Q: The target is a bacterial thioredoxin-dependent peroxiredoxin, and the binder is a nanobody. Both chains are numbered sequentially, not by an antibody scheme.
Target sequence: MSGGESPRPGAPAPDFRLPSTEGEVSLGEWAGRGKVVLAFYAEDGTPACASELEGFKAEYELIRELGAGVIGISRDGLASHRAFAERAGGFPFPLASDVDLKVGRAYGVDDPDSRRHRRAVFVIGEGGSVLHADTRFQPGSVPAMTAVFEALGLEF
Starting nanobody, the first reference: QVQLQESGGGLVQAGGSLRLSCAASGTIFKILVMGWYRQAPGKEREFVAAILYFGFAPYADSVKGRFTISRDNAKNTVYLQMNSLKPEDTAVYYCAVRPLSDLRRGSGYYWGQGTQVTVSS
What should be kept in mind about the evidence?

A: The structures and the binding effects alike are computed, not measured, and any of them could be wrong.

Q: The first variant makes two replacements, F29->N in CDR1 and R104->G in CDR3. F29 has no steady contact with the target, and R104 only grazes the target's E65. What happens?

A: The pair is predicted to be neutral, so the reference stays. Neither N29 nor G104 makes a steady contact. Probably little changes because neither original side chain was doing much at the interface.

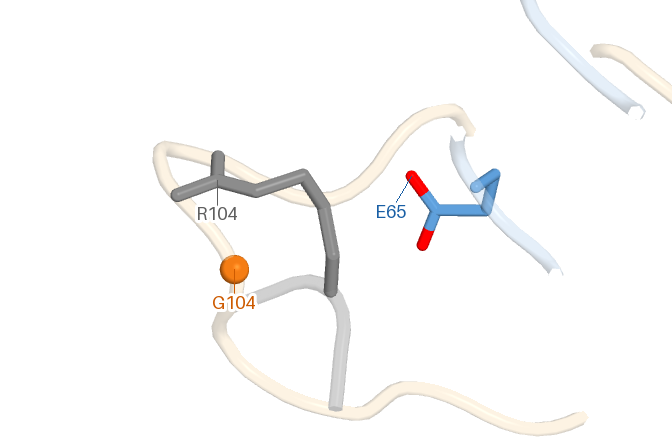
R104->G beside target residue E65, with the old side chain in gray, the new one in orange and the target in blue. The close-ups each come from a single predicted structure, whose polar contacts are dashed; the text follows the consensus of the predictions, so the two can differ.

Q: Next is L52->G in CDR2. L52 packs against the target's E59, L62 and F149. What does glycine do there?

A: It is expected to hurt badly, and the reference is kept. The model can't place G52 reliably, so no new contacts can be described. The likely reason is size: glycine has no side chain to fill the space leucine occupied against L62 and F149.

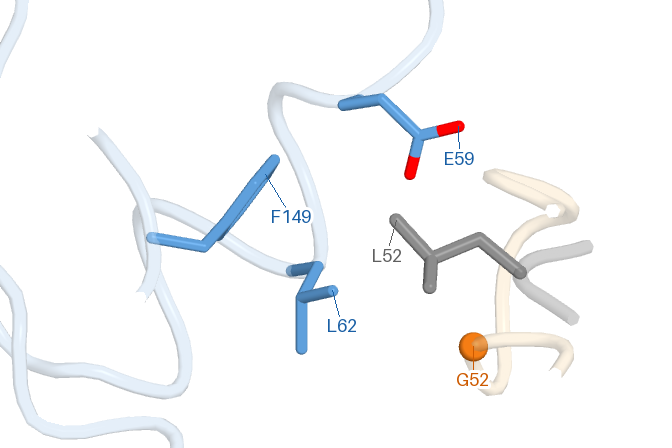
L52->G, with target residues E59, L62 and F149.

Q: In CDR3, L100 lies lightly against the target's E61 and E65. How does L100->H fare?

A: The calculation calls it neutral, and the reference doesn't change. H100 packs more firmly on E61, while the binder's Y37 loses its side-chain hydrogen bond to the backbone of the target's E155. The gain and the loss may roughly cancel.

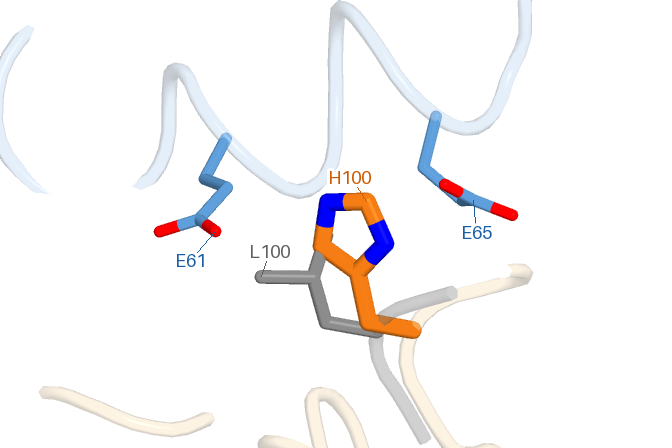
L100->H, with target residues E61 and E65.

Q: F56, in CDR2, packs on the target's V142, M145 and T146. F56->Y adds only a hydroxyl group. Is that useful?

A: It is disfavored by the calculation, so F56 stays in the reference. Y56 keeps all that packing and adds hydrogen bonds to T146 and to the backbone of V142 and T146. Y37 again loses its bond to E155. The contacts at this position look richer, so they don't explain the result.

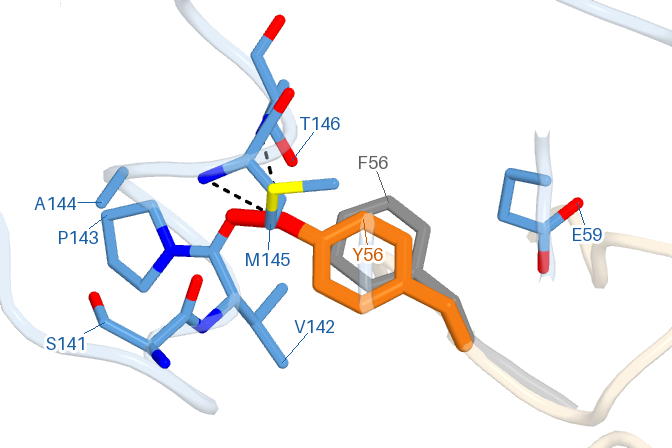
F56->Y, with the target's E59 and its stretch from S141 to T146.

Q: L32, in CDR1, packs on the target's E61, L62 and E65. What about L32->M, another nonpolar side chain?

A: It is predicted to be deleterious, and the reference stands. M32 touches only L62. Nearby, K30 no longer packs on E61, V33 comes away from L62, and Y37 loses its bond to E155. Methionine's different shape may disturb this patch in the starting design.

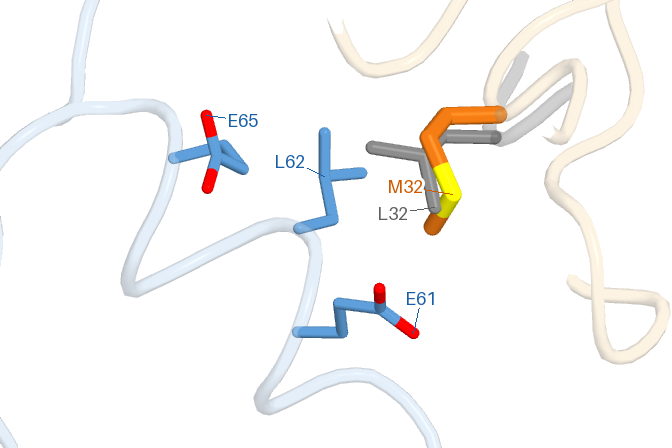
L32->M, with target residues E61, L62 and E65.

Q: R98, in CDR3, packs on the target's L154. What does R98->A do?

A: It is expected to reduce affinity, and R98 is retained. A98 has no steady contact with the target, presumably because its side chain is too short to reach L154.

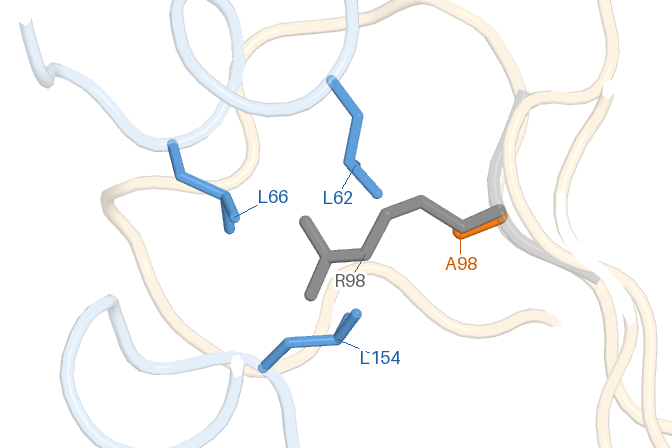
R98->A, with target residues L62, L66 and L154.

Q: A57, in CDR2, just brushes the target's V142. Does the larger side chain of A57->L do better?

A: No, it is predicted to be deleterious, and the reference is unchanged. L57 still only brushes V142, while A50 loses its packing on the target's F156 and R98 its packing on L154. The extra bulk may unsettle its neighbors without earning a contact of its own.

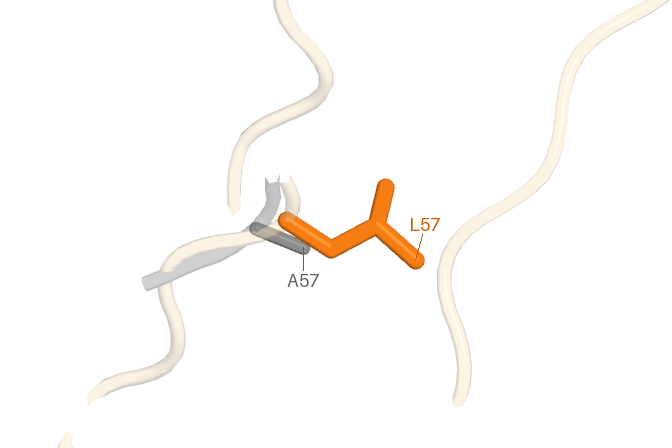
A57->L, with no target residue close enough to be drawn.

Q: Back to R98, still packed on the target's L154. What if the charge is reversed, with R98->D?

A: That is expected to hurt a great deal, and the reference keeps R98. D98 makes no steady contact, and the whole modelled binding arrangement shifts. F56 moves onto the target's G55 and E59, while K30 and L32 lose packing on E61 and E65 respectively. A plausible cause is repulsion between the new negative charge and the acidic residues in this part of the target.

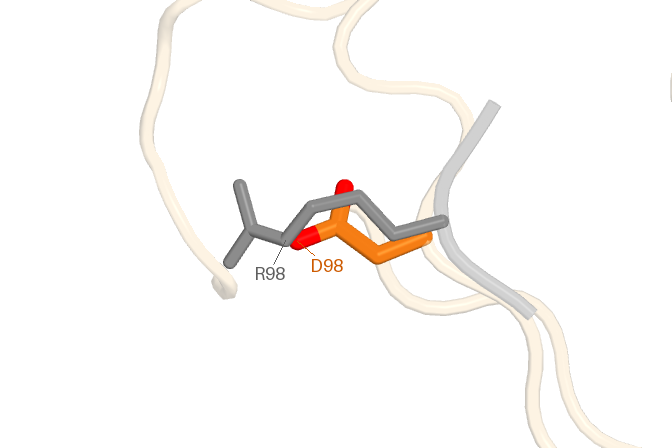
R98->D, with the old binder laid onto the new arrangement and no target residue close enough to be drawn.

Q: L52 packs on the target's E59, L62 and F149. How does L52->F compare?

A: It is favored by the calculation, and F52 enters the reference. F52 keeps those three contacts and adds L154 and F156. V33 and A50 give up some packing, and Y109 loses its hydrogen bond to the backbone of E155, yet the balance is still positive. The likely reason is that a larger aromatic ring covers more of this nonpolar surface.

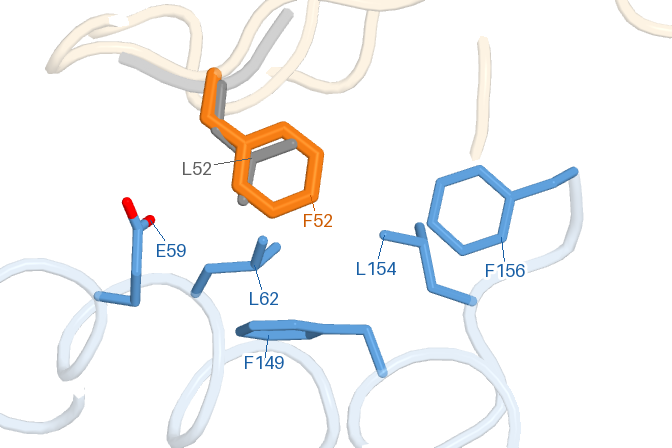
L52->F, with target residues E59, L62, F149, L154 and F156.

Q: On the reference with F52, two replacements come together: L32->G in CDR1 and R98->Y in CDR3. L32 packs on the target's E61, L62 and E65, and R98 on L154. What is the result?

A: The pair is expected to enhance affinity, and both replacements join the reference. G32 touches nothing steadily, but Y98 packs on E65, L66 and L154, and L100 now packs on E61, L62 and E65. Perhaps the smaller residue at 32 leaves room for CDR3 to settle closer. Neither replacement is tested alone here, so the credit can't be divided.

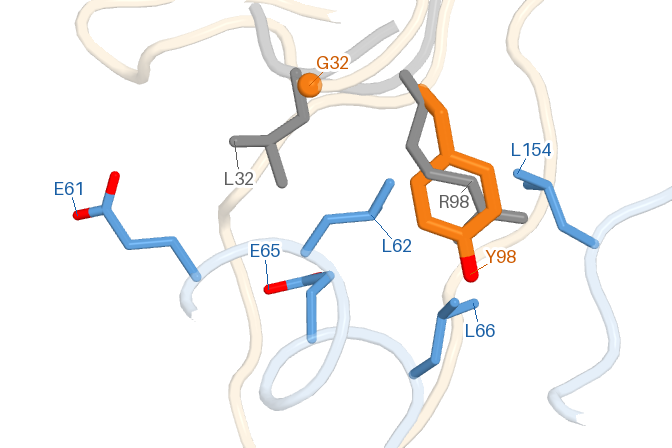
L32->G and R98->Y, with target residues E61, L62, E65, L66 and L154.

Q: Y98 and L100 now both pack on that patch, which includes the acidic E61 and E65. What do two positive charges do, with Y98->R and L100->R?

A: Together they are predicted to be strongly deleterious, and the reference is kept. Neither arginine can be placed reliably. Opposite charge apparently doesn't make up for losing two side chains that pack on L62, L66 and L154, though the pair doesn't show which loss matters more.

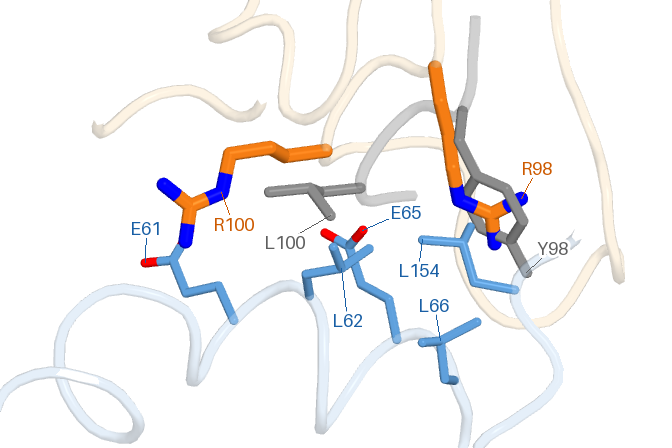
Y98->R and L100->R, with target residues E61, L62, E65, L66 and L154.

Q: R104, in CDR3, now grazes the target's G67. What does R104->Q change?

A: Very little: it is predicted to be neutral, and the reference retains R104. Q104 packs on the target's R64 and hydrogen-bonds to it. That new contact brings no predicted gain, perhaps because it lies at the margin of the interface.

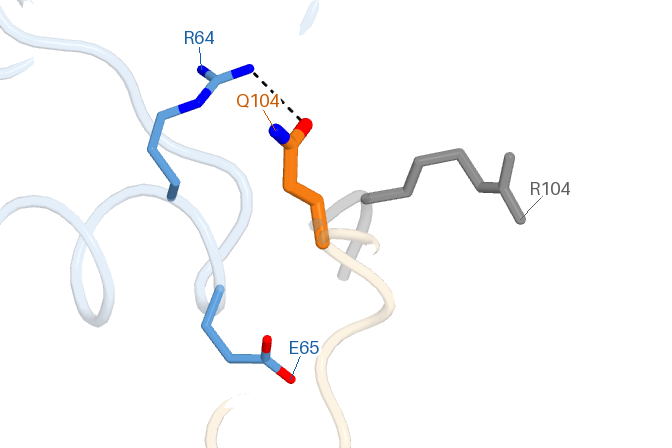
R104->Q, with target residues R64 and E65.

Q: D102, in CDR3, uses its backbone to hydrogen-bond to the target's E65. What does D102->H do?

A: No real change is expected, and D102 stays. H102 makes the same backbone hydrogen bond, which probably explains why the change of side chain matters so little.

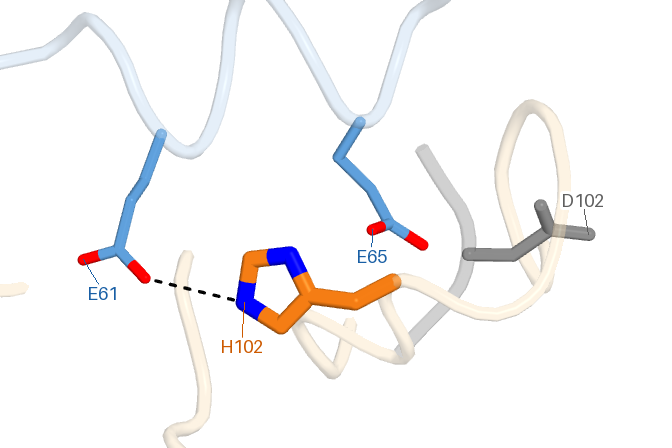
D102->H, with target residues E61 and E65.

Q: Y109, near the end of CDR3, packs on the target's L154 and E155, and its side chain hydrogen-bonds to the backbone of E155. Can histidine stand in, as Y109->H?

A: It is expected to reduce affinity, so the reference keeps Y109. H109 only grazes E155, and the backbone hydrogen bonds from D102 and G106 to E65 disappear too. Histidine's smaller, more polar ring is probably a poorer match for L154.

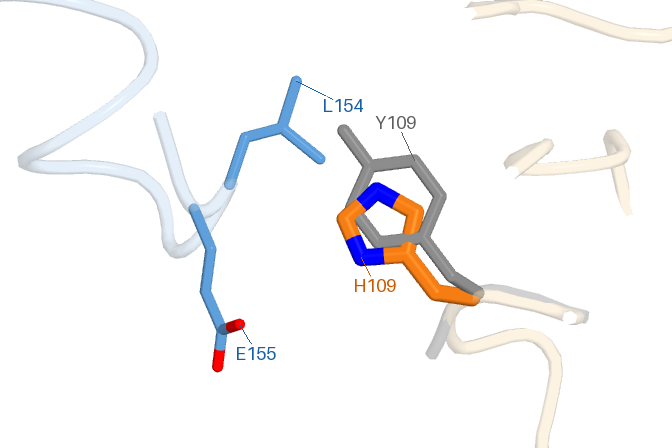
Y109->H, with target residues L154 and E155.

Q: Two more CDR3 replacements are made together, P99->H and L103->Q. P99 lies lightly against the target's E65, and L103 against R64 and E65. What follows?

A: The pair is disfavored by the calculation, and the reference is unchanged. Neither new side chain makes a steady contact. Y98 shifts from E65 to L62, and S101 and D102 lose their backbone hydrogen bonds to E65. The loop may no longer hold its shape against E65, but which replacement is responsible stays open.

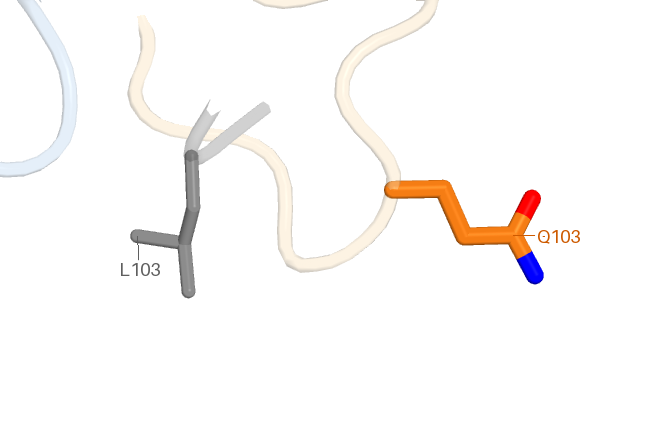
L103->Q, with the old binder laid onto the new arrangement and no target residue close enough to be drawn.

Q: F54, in CDR2, packs on the target's A58. F54->G removes that side chain entirely. Is the contact missed?

A: Apparently not: the replacement is predicted to be beneficial, and G54 enters the reference. The packing on A58 goes, but the backbones of G54, G55 and F56 all hydrogen-bond to the target's E59. Without the bulky ring, the loop can probably come closer.

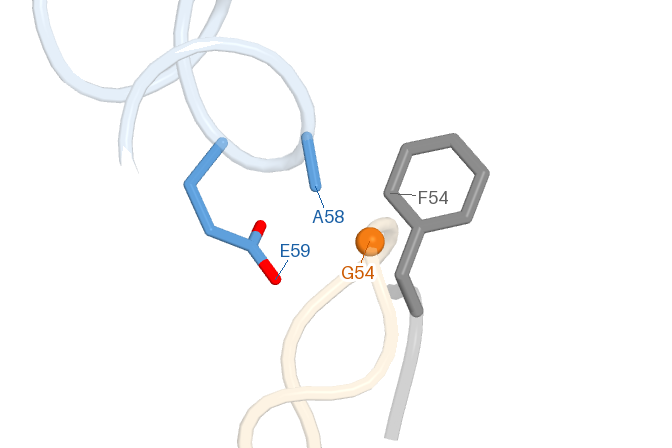
F54->G, with target residues A58 and E59.

Q: K30, in CDR1, forms a salt bridge with the target's E61. What does K30->R do?

A: It is predicted to be neutral, and the reference keeps K30. R30 forms the same salt bridge, so the likely reading is that either positive charge serves.

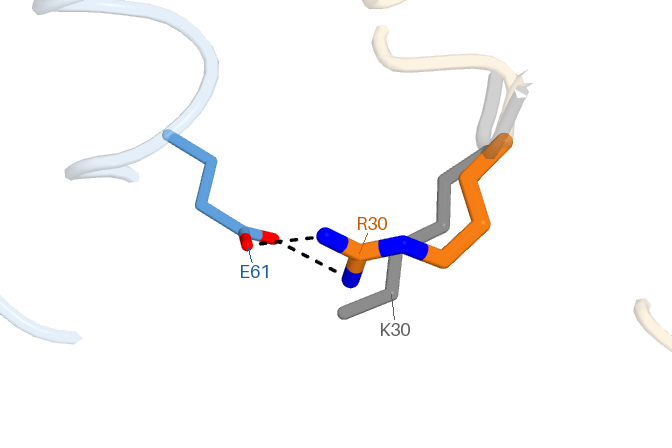
K30->R, with target residue E61.

Q: Which design is best overall, and how does it compare with the start?

A: The best is the reference carrying L32->G, L52->F, F54->G and R98->Y. Together these are expected to enhance affinity by a large margin over the starting nanobody.
Best design: QVQLQESGGGLVQAGGSLRLSCAASGTIFKIGVMGWYRQAPGKEREFVAAIFYGGFAPYADSVKGRFTISRDNAKNTVYLQMNSLKPEDTAVYYCAVYPLSDLRRGSGYYWGQGTQVTVSS

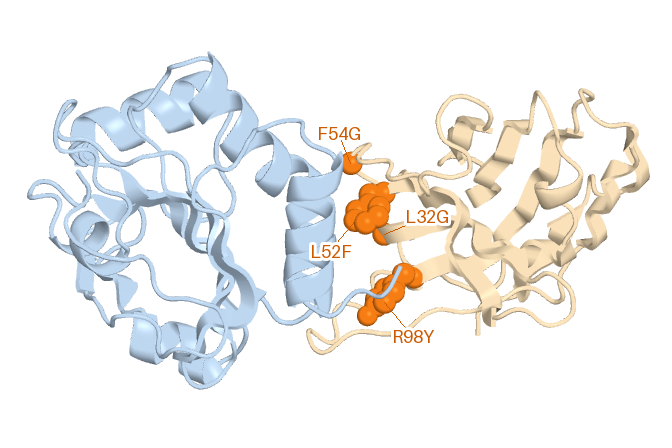
The whole complex, with the target in pale blue, the binder in pale orange and the replaced side chains as orange spheres.

Q: What, then, does this target want from a binder?

A: The predictions favor a nonpolar, largely aromatic core. Position 52 wants a large ring over L62, F149, L154 and F156: phenylalanine ranks above leucine, and glycine far below. Position 56 favors phenylalanine over tyrosine, and 109 tyrosine over histidine. Y37, F47 and P58 also pack on F156, though no variant tests them.

At 98, tyrosine looks best, but it arrives together with G32, so its own share is uncertain. Alanine there is disfavored and aspartate strongly so. L100 packs well beside Y98; histidine at 100 is neutral in the starting design, while arginines at 98 and 100 together are strongly disfavored.

Around the acidic residues, the predictions favor a positive charge at 30 facing E61, and a binder backbone free to hydrogen-bond. Glycine at 54 helps the CDR2 loop reach E59, and the backbone of CDR3 bonds to E65. Side chains at 102 and 104 seem to matter little.

What to avoid, by the same predictions, is a negative charge at 98, added bulk at 57, and the polar pair at 99 and 103, whose separate effects are unknown.